A binder for the DUF779 domain-containing protein of Nonlabens faces a mixed surface, where aromatic rings lie beside acidic side chains. The chemical problem is to bury the rings without stripping water from charges that then find no partner.

Target sequence: MPKVQFTKNALELLDRLSVQGSLIIHISDGCCDGTVPNCYLKDEFFSDDNDVVVYEQHEVQVMIPSKTIDRFKDSLTIDVHDRAPSSFSLEVSLDKRFYIV

Starting nanobody: DVQLVESGGGLVQPGGSLRLSCAASGFTSGLKLMGWFRQAPGKEREFIGSIPRIRGSKFYAVSEKGRFTISRDNSKNTLYLQMNSLRPEDTAVYYCAALIRDEDGSFKTYWGQGTLVTVSS

Here is the predicted structure of the unmutated complex.
Amino acid sequence: MPKVQFTKNALELLDRLSVQGSLIIHISDGCCDGTVPNCYLKDEFFSDDNDVVVYEQHEVQVMIPSKTIDRFKDSLTIDVHDRAPSSFSLEVSLDKRFYIV
Amino acid sequence: DVQLVESGGGLVQPGGSLRLSCAASGFTSGLKLMGWFRQAPGKEREFIGSIPRIRGSKFYAVSEKGRFTISRDNSKNTLYLQMNSLRPEDTAVYYCAALIRDEDGSFKTYWGQGTLVTVSS
Repeated sequence: MPKVQFTKNALELLDRLSVQGSLIIHISDGCCDGTVPNCYLKDEFFSDDNDVVVYEQHEVQVMIPSKTIDRFKDSLTIDVHDRAPSSFSLEVSLDKRFYIV
Repeated sequence: DVQLVESGGGLVQPGGSLRLSCAASGFTSGLKLMGWFRQAPGKEREFIGSIPRIRGSKFYAVSEKGRFTISRDNSKNTLYLQMNSLRPEDTAVYYCAALIRDEDGSFKTYWGQGTLVTVSS
């Protein structure tokens, strides 16, 4: 199980987003863009049996598919940068995008 | 297969209104979100807002709050974008999109072909 860490900027962004409700960050195993975090509202998200919760604090859960979890043996650090991507990830509404350091 | 077909684009004067439609078909039980994006000339495609398939809150980009409204007609499997107080900078190709989780657990975004909205005198 990796130790999940958020940068200061990522925590600030999570605080802004969580006003709308509890959040899920899902670490997708994307073939085209690699492994990326995607942020969704918890109430609208259905976990897969293969999803593992690796973090649960600050009204945020982080989930990783079991086949991907070994990639992050020691730690998983989530940061944010300024981008305008084509994504349903909630932070894009603020011209931000979560990424794994 | 999932198909999304936008319509309702066209030429409109500044200050006008326009309602876009997205006819959706081929959905699976894995549909999570539907939403609207747009791409202005020379710019990256940007998020406008989304609506969950099940009960829940709509979500809008901060910059679009107040002028655009997303809605869905459950009986017609149709997504709408109501655009009011249109300005020349709203000129763009508008895309309908859907976020679907496949049975293997992967997420995929499906895109429509887009509908052009031109705001000018």

All structures and binding effects here come from computation, not measurement. Residues are numbered sequentially along each chain, not by an antibody scheme. Each variant is built on the incumbent, the best design so far. Swapped residues belong to the binder, and their contact partners to the target.

## Variant 1: F59L+L99Y

Phe59 in CDR2 rests against target Gln20, Leu90 and Ser93, and Leu99 in CDR3 against Tyr40 and Phe88. Our model suggests that F59L+L99Y hinders recognition. Leu59 loses Gln20, while Tyr99 adds hydrogen bonds to Asn38 and Tyr40, which may not repay the cost of burying a hydroxyl.

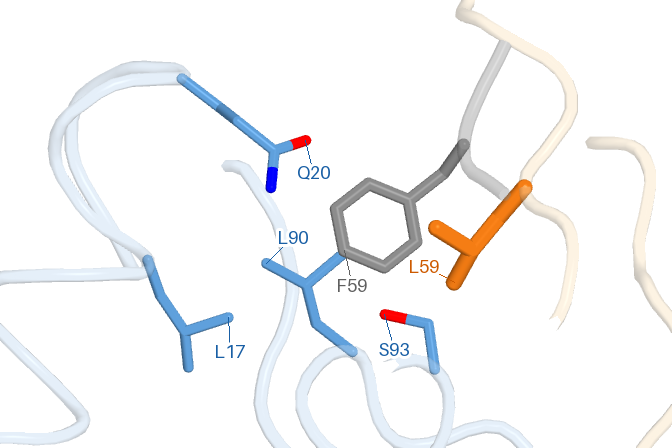
F59L near Gln20, Leu90 and Ser93, with the old side chain gray, the new orange and target residues blue. Each close-up shows one of several predicted models, with close polar atoms joined by dashes; the discussion ignores those that don't recur across predictions.

## Variant 2: P52A+L99V

Pro52 in CDR2 touches target Glu44, and Leu99 spans Tyr40 and Phe88. P52A+L99V is predicted to leave binding about unchanged. Val99 loses Tyr40, but new hydrogen bonds from the CDR2 backbone to Glu44 may compensate.

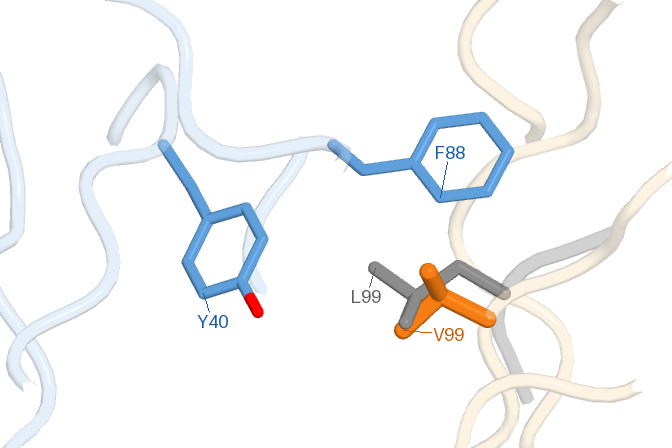
L99V beside target Tyr40 and Phe88.

## Variant 3: F107G

Phe107 in CDR3 lies against target His26 and Phe45. When F107G is introduced, modelled binding weakens. Glycine makes no lasting contact, so the lost packing is the likely cause.

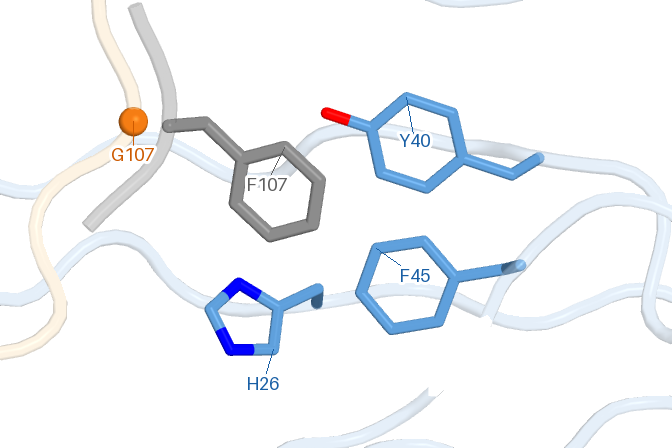
F107G near target His26, Tyr40 and Phe45.

## Variant 4: A97L

Ala97 in CDR3 sets its methyl group against target Phe88. Our model suggests that A97L severely hinders recognition. The complex can no longer be placed reliably, perhaps because leucine takes up space the ring needs.

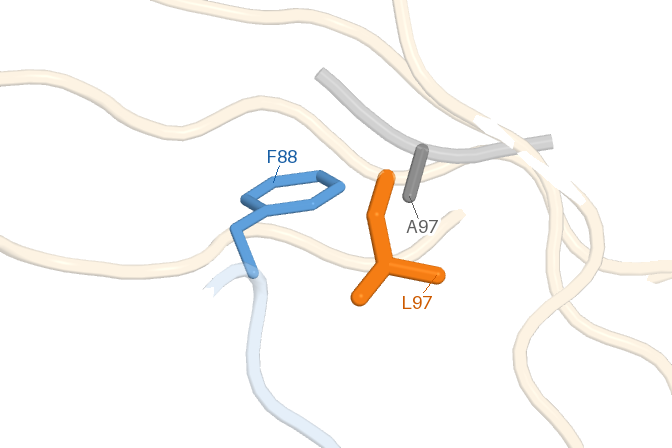
A97L beside target Phe88.

## Variant 5: F59V

Phe59 covers target Gln20, Leu90 and Ser93. F59V is predicted to make little difference to binding. Valine keeps only Leu90, while binder Val62 gains Leu94, suggesting that a ring is dispensable here.

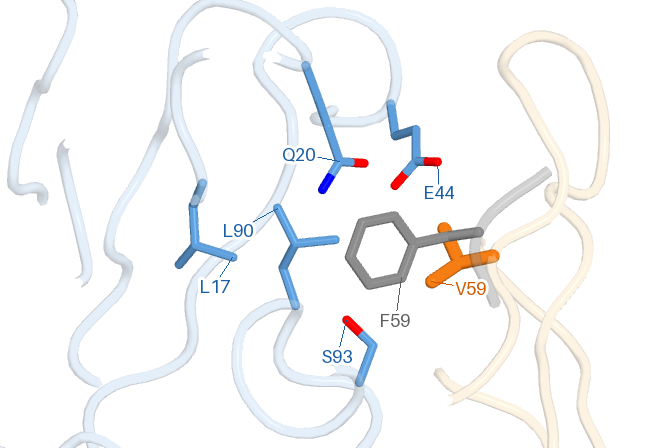
F59V near target Gln20, Leu90 and Ser93.

## Variant 6: P52T

Pro52 touches target Glu44 but cannot donate a hydrogen bond. With P52T, predicted binding improves, and this variant becomes the incumbent. Thr52 hydrogen-bonds to Glu44, as do the backbones of binder Ile54 and Arg55. Similar backbone bonds accompany alanine in variant 2, so the hydroxyl plausibly adds something of its own.

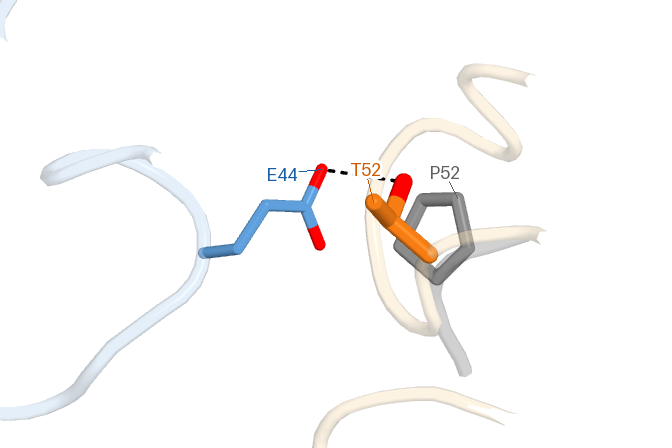
P52T beside target Glu44.

## Variant 7: T52H

Thr52 now hydrogen-bonds to target Glu44. Our model suggests that T52H hinders recognition. Histidine reaches Phe46 and the Glu44 backbone, but binder Ile54 and Arg55 lose their bonds to Glu44. The larger side chain probably displaces the loop.

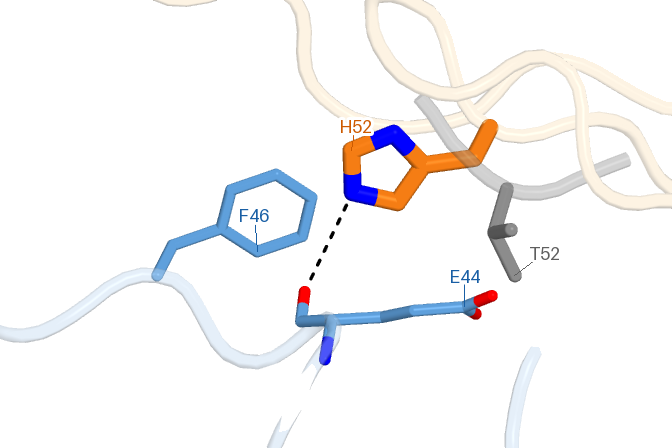
T52H beside target Glu44 and Phe46.

## Variant 8: M34V+T52K+D104Y

Met34 in CDR1 grazes target Phe88, Thr52 bonds to Glu44, and Asp104 in CDR3 pairs with Lys67. Together the swaps are predicted to weaken binding. The pose shifts, Lys52 makes much the same contacts as histidine, and Tyr104 forfeits the salt bridge. Either bulk at 52 or lost charge could contribute.

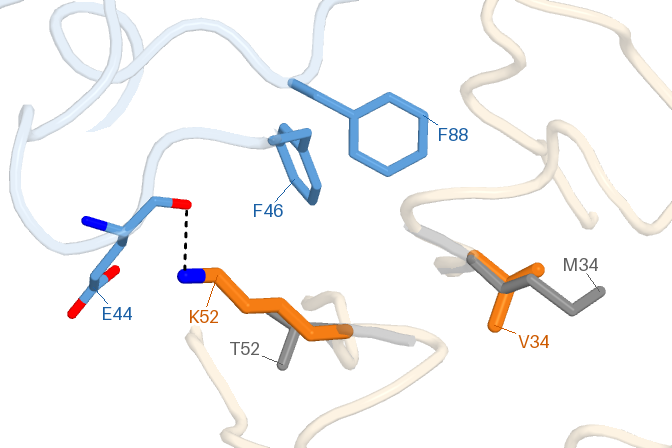
T52K and M34V near target Glu44, Phe46 and Phe88, with the old binder overlaid on the new pose.

## Variant 9: T52V+R55I+A97V

Thr52 and Arg55 in CDR2 bond to target Glu44, Arg55 also pairs with Asp43, and Ala97 meets Phe88. When these swaps are introduced, modelled binding falls sharply. Val52 and Ile55 trade those polar links for simple packing, likely a poor match to an acidic patch. Val97 still touches Phe88 but may crowd it.

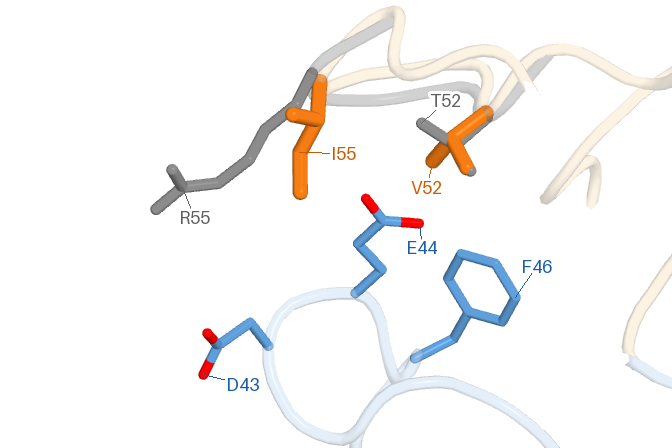
R55I and T52V near target Asp43, Glu44 and Phe46, with the old binder overlaid on the new pose.

## Variant 10: G35F+F59W+D104Y

Gly35 in CDR1 skims target Phe88, Phe59 covers Gln20, Leu41 and Leu90, and Asp104 pairs with Lys67. Our model suggests that the combination greatly hinders recognition. No dependable pose emerges to explain why, though a ring at 35 might obstruct Phe88.

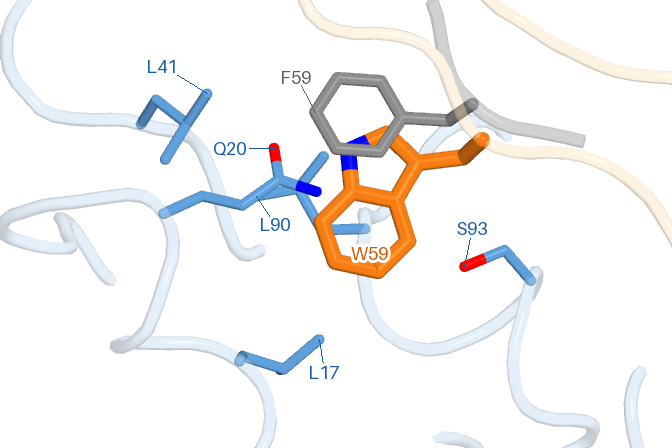
F59W near target Gln20, Leu41 and Leu90.

## Variant 11: L33M+L99P

Leu33 in CDR1 and Leu99 both contact target Tyr40 and Phe88. L33M+L99P is predicted to leave binding essentially unchanged. Methionine keeps both partners and proline keeps Phe88, apparently enough nonpolar cover.

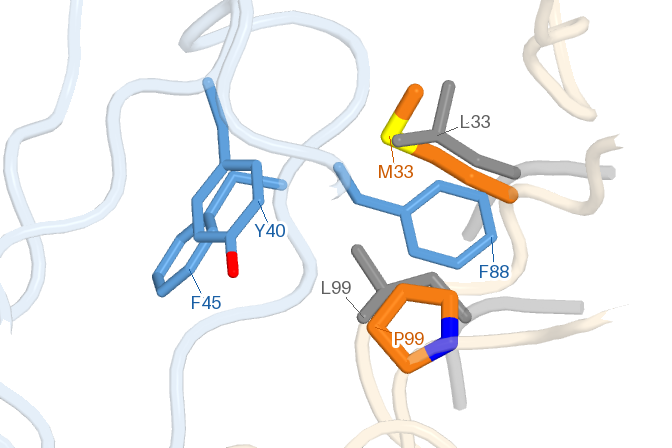
L33M and L99P near target Tyr40, Phe45 and Phe88.

## Variant 12: K32I+L99I

Lys32 in CDR1 brushes target Glu44, Phe45 and Phe46, while Leu99 meets Tyr40 and Phe88. With K32I+L99I, predicted binding is much weaker. Ile99 keeps both partners and Ile32 reaches Tyr40, but binder Leu33 loses Tyr40 and framework Phe37 loses Ser86 and Ser87. Branching close to the backbone may disturb the fit.

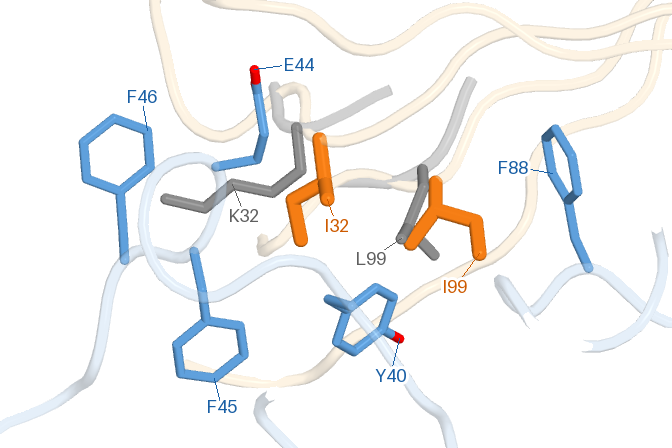
L99I and K32I near target Tyr40, Phe46 and Phe88.

## Variant 13: I54K+L99I+R101T

Ile54 bonds through its backbone to target Glu44, Leu99 meets Tyr40 and Phe88, and Arg101 in CDR3 forms salt bridges with Asp48 and Asp51. Our model suggests that these swaps strongly hinder recognition. Lys54 and Ile99 retain their partners, whereas Thr101 holds none. The lost bridges are a likely cause, although L99I is shared with variant 12.

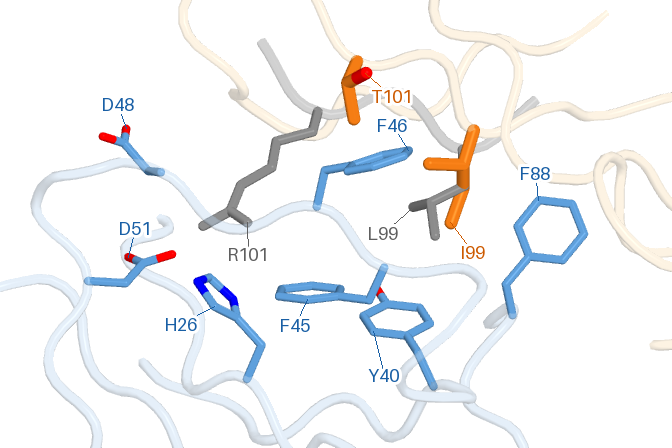
R101T and L99I near target Tyr40, Asp48, Asp51 and Phe88.

## Variant 14: R55K+L99F+G105T

Arg55 pairs with target Asp43, Leu99 meets Tyr40 and Phe88, and Gly105 in CDR3 grazes His26, Asp48 and Asn50. The combination is predicted to weaken binding greatly. Lys55 and Phe99 keep their partners, but Thr105 settles against Asp48, which loses its bridge to binder Arg101. These modest changes do not fully explain the drop.

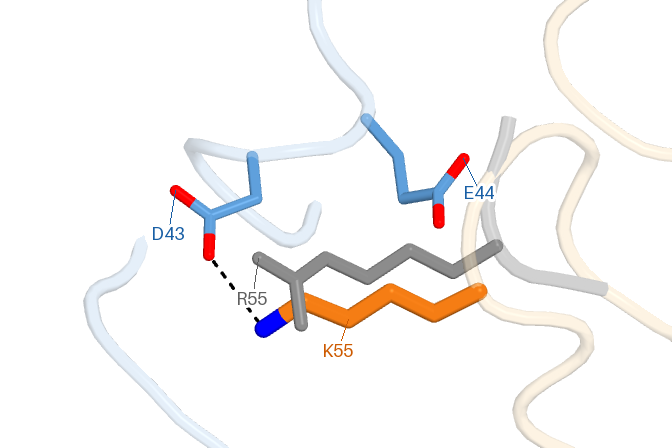
R55K beside target Asp43 and Glu44.

## Variant 15: F59Y+F107H

Phe59 covers target Gln20, Leu41 and Leu90, and Phe107 covers His26, Tyr40 and Phe45. When F59Y+F107H is introduced, computed binding drops steeply. Tyr59 keeps its contacts, but His107 retains only Phe45, and binder Arg101 loses its Asp51 bridge. A polar ring at 107 probably suits this aromatic patch poorly.

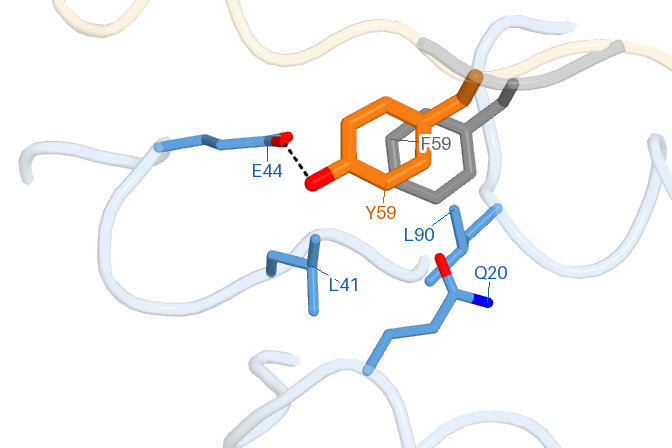
F59Y near target Gln20, Leu41 and Leu90.

## Variant 16: T52H+G105T+S106Y

Thr52 bonds to target Glu44, while in CDR3 Gly105 lightly touches His26, Asp48 and Asn50, and Ser106 brushes Asp29. Our model suggests that the swaps hinder recognition. Thr105 meets Pro65 and Tyr106 leans on Asp29, but CDR2 backbone bonds to Glu44 vanish as in variant 7, so T52H may suffice as an explanation.

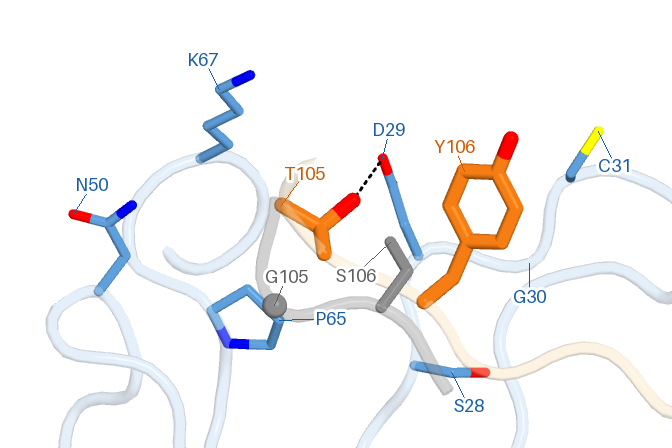
G105T and S106Y near target Asp29, Asn50 and Pro65.

## Variant 17: L33R+R53N+T109E

Leu33 contacts target Tyr40 and Phe88, the Arg53 backbone in CDR2 bonds to Glu44, and Thr109 in CDR3 touches Phe88. The combination is predicted to weaken binding severely. Asn53 disengages, and Arg33 and Glu109 both lie against Phe88, where burying charges is probably costly.

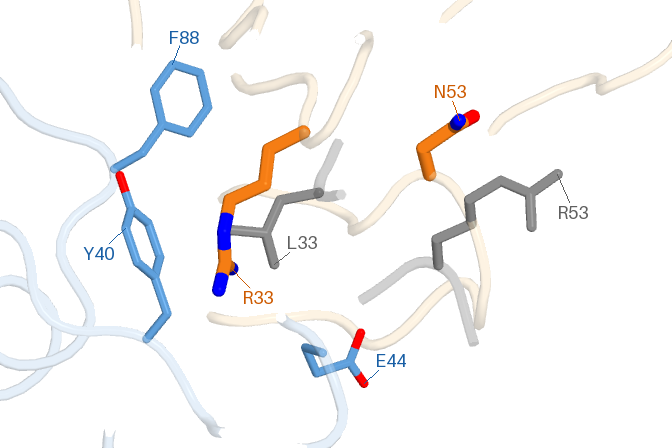
L33R and R53N near target Tyr40, Glu44 and Phe88.

## Variant 18: L99P+F107I

Leu99 meets target Tyr40 and Phe88, and Phe107 covers His26, Tyr40 and Phe45. With L99P+F107I, predicted binding improves, and both swaps join Thr52 in the incumbent. Pro99 exchanges Tyr40 for Phe46, while Ile107 keeps its partners and adds Phe46. The pair may fit the aromatic patch more closely, though neither swap is tested alone.

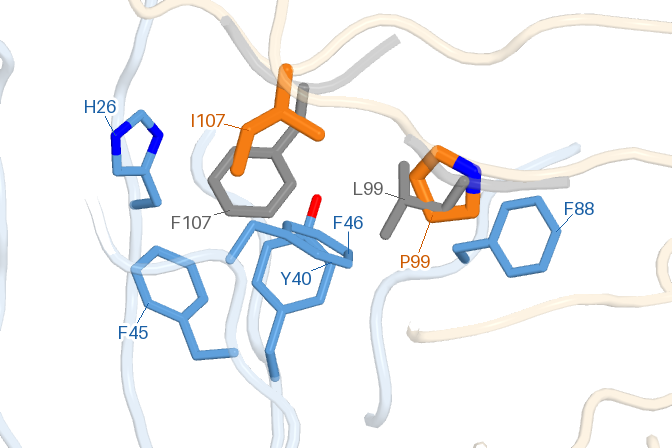
F107I and L99P near target His26, Tyr40, Phe45, Phe46 and Phe88.

## Variant 19: K32F+S57I+A98N

Lys32 now lies against target Glu44 and Phe46, Ser57 in CDR2 has no stable partner, and Ala98 in CDR3 grazes Phe88. Our model suggests that the swaps enhance recognition, and all are kept. Phe32 contacts Tyr40, Glu44 and Phe45, Ile57 reaches Gln20, and Asn98 stays marginal. The added packing plausibly outweighs the loss of Phe46 contacts by binder Pro99 and Ile107.

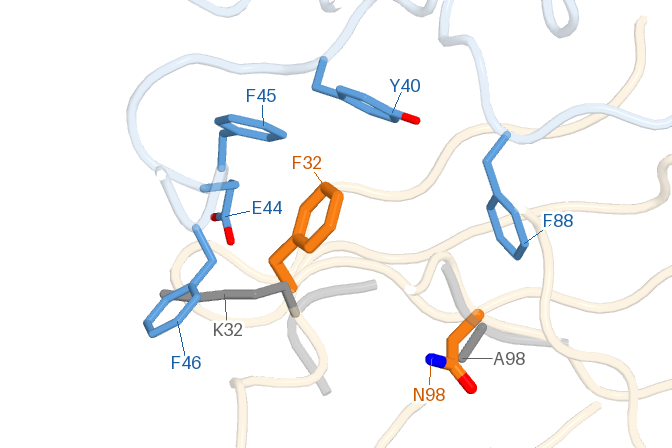
K32F and A98N near target Tyr40, Glu44, Phe45 and Phe88.

## What the predictions favor

The best design carries K32F+P52T+S57I+A98N+L99P+F107I. It is predicted to bind far better than the start, with a confidently modelled interface.

Final sequence: DVQLVESGGGLVQPGGSLRLSCAASGFTSGLFLMGWFRQAPGKEREFIGSITRIRGIKFYAVSEKGRFTISRDNSKNTLYLQMNSLRPEDTAVYYCANPIRDEDGSIKTYWGQGTLVTVSS

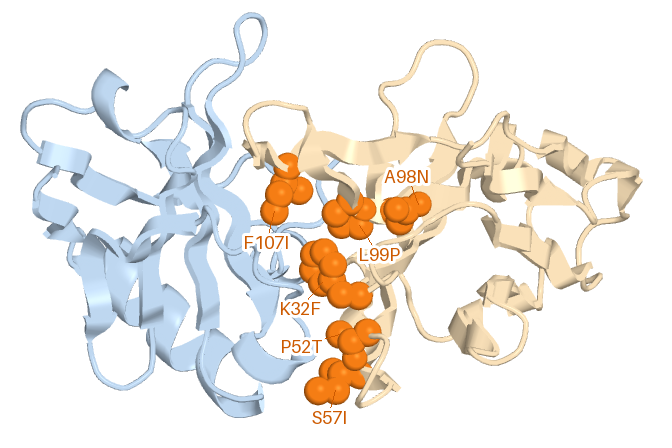
The final complex, with the target pale blue, the binder pale orange and side chains that differ from the start as orange spheres.

The predictions favor a snug, uncharged seat for target Phe88, formed by binder Leu33, Phe37, Ser50, Ala97, Pro99 and Thr109. They also favor nonpolar side chains at binder positions 32 and 107 over target Tyr40 and Phe45, as with Phe32 and Ile107 in their tested combinations. Binder position 59 accepts either phenylalanine or valine against target Leu90.

The acidic patches appear to want polar partners: a small hydrogen-bond donor at binder position 52 for target Glu44, and binder Arg55 and Arg101 for target Asp43 and Asp51, respectively. Single swaps argue against bulk at binder positions 52 and 97 and against removing the side chain at 107. Combined swaps argue, less directly, against burying charge beside target Phe88 or leaving the acids unpaired.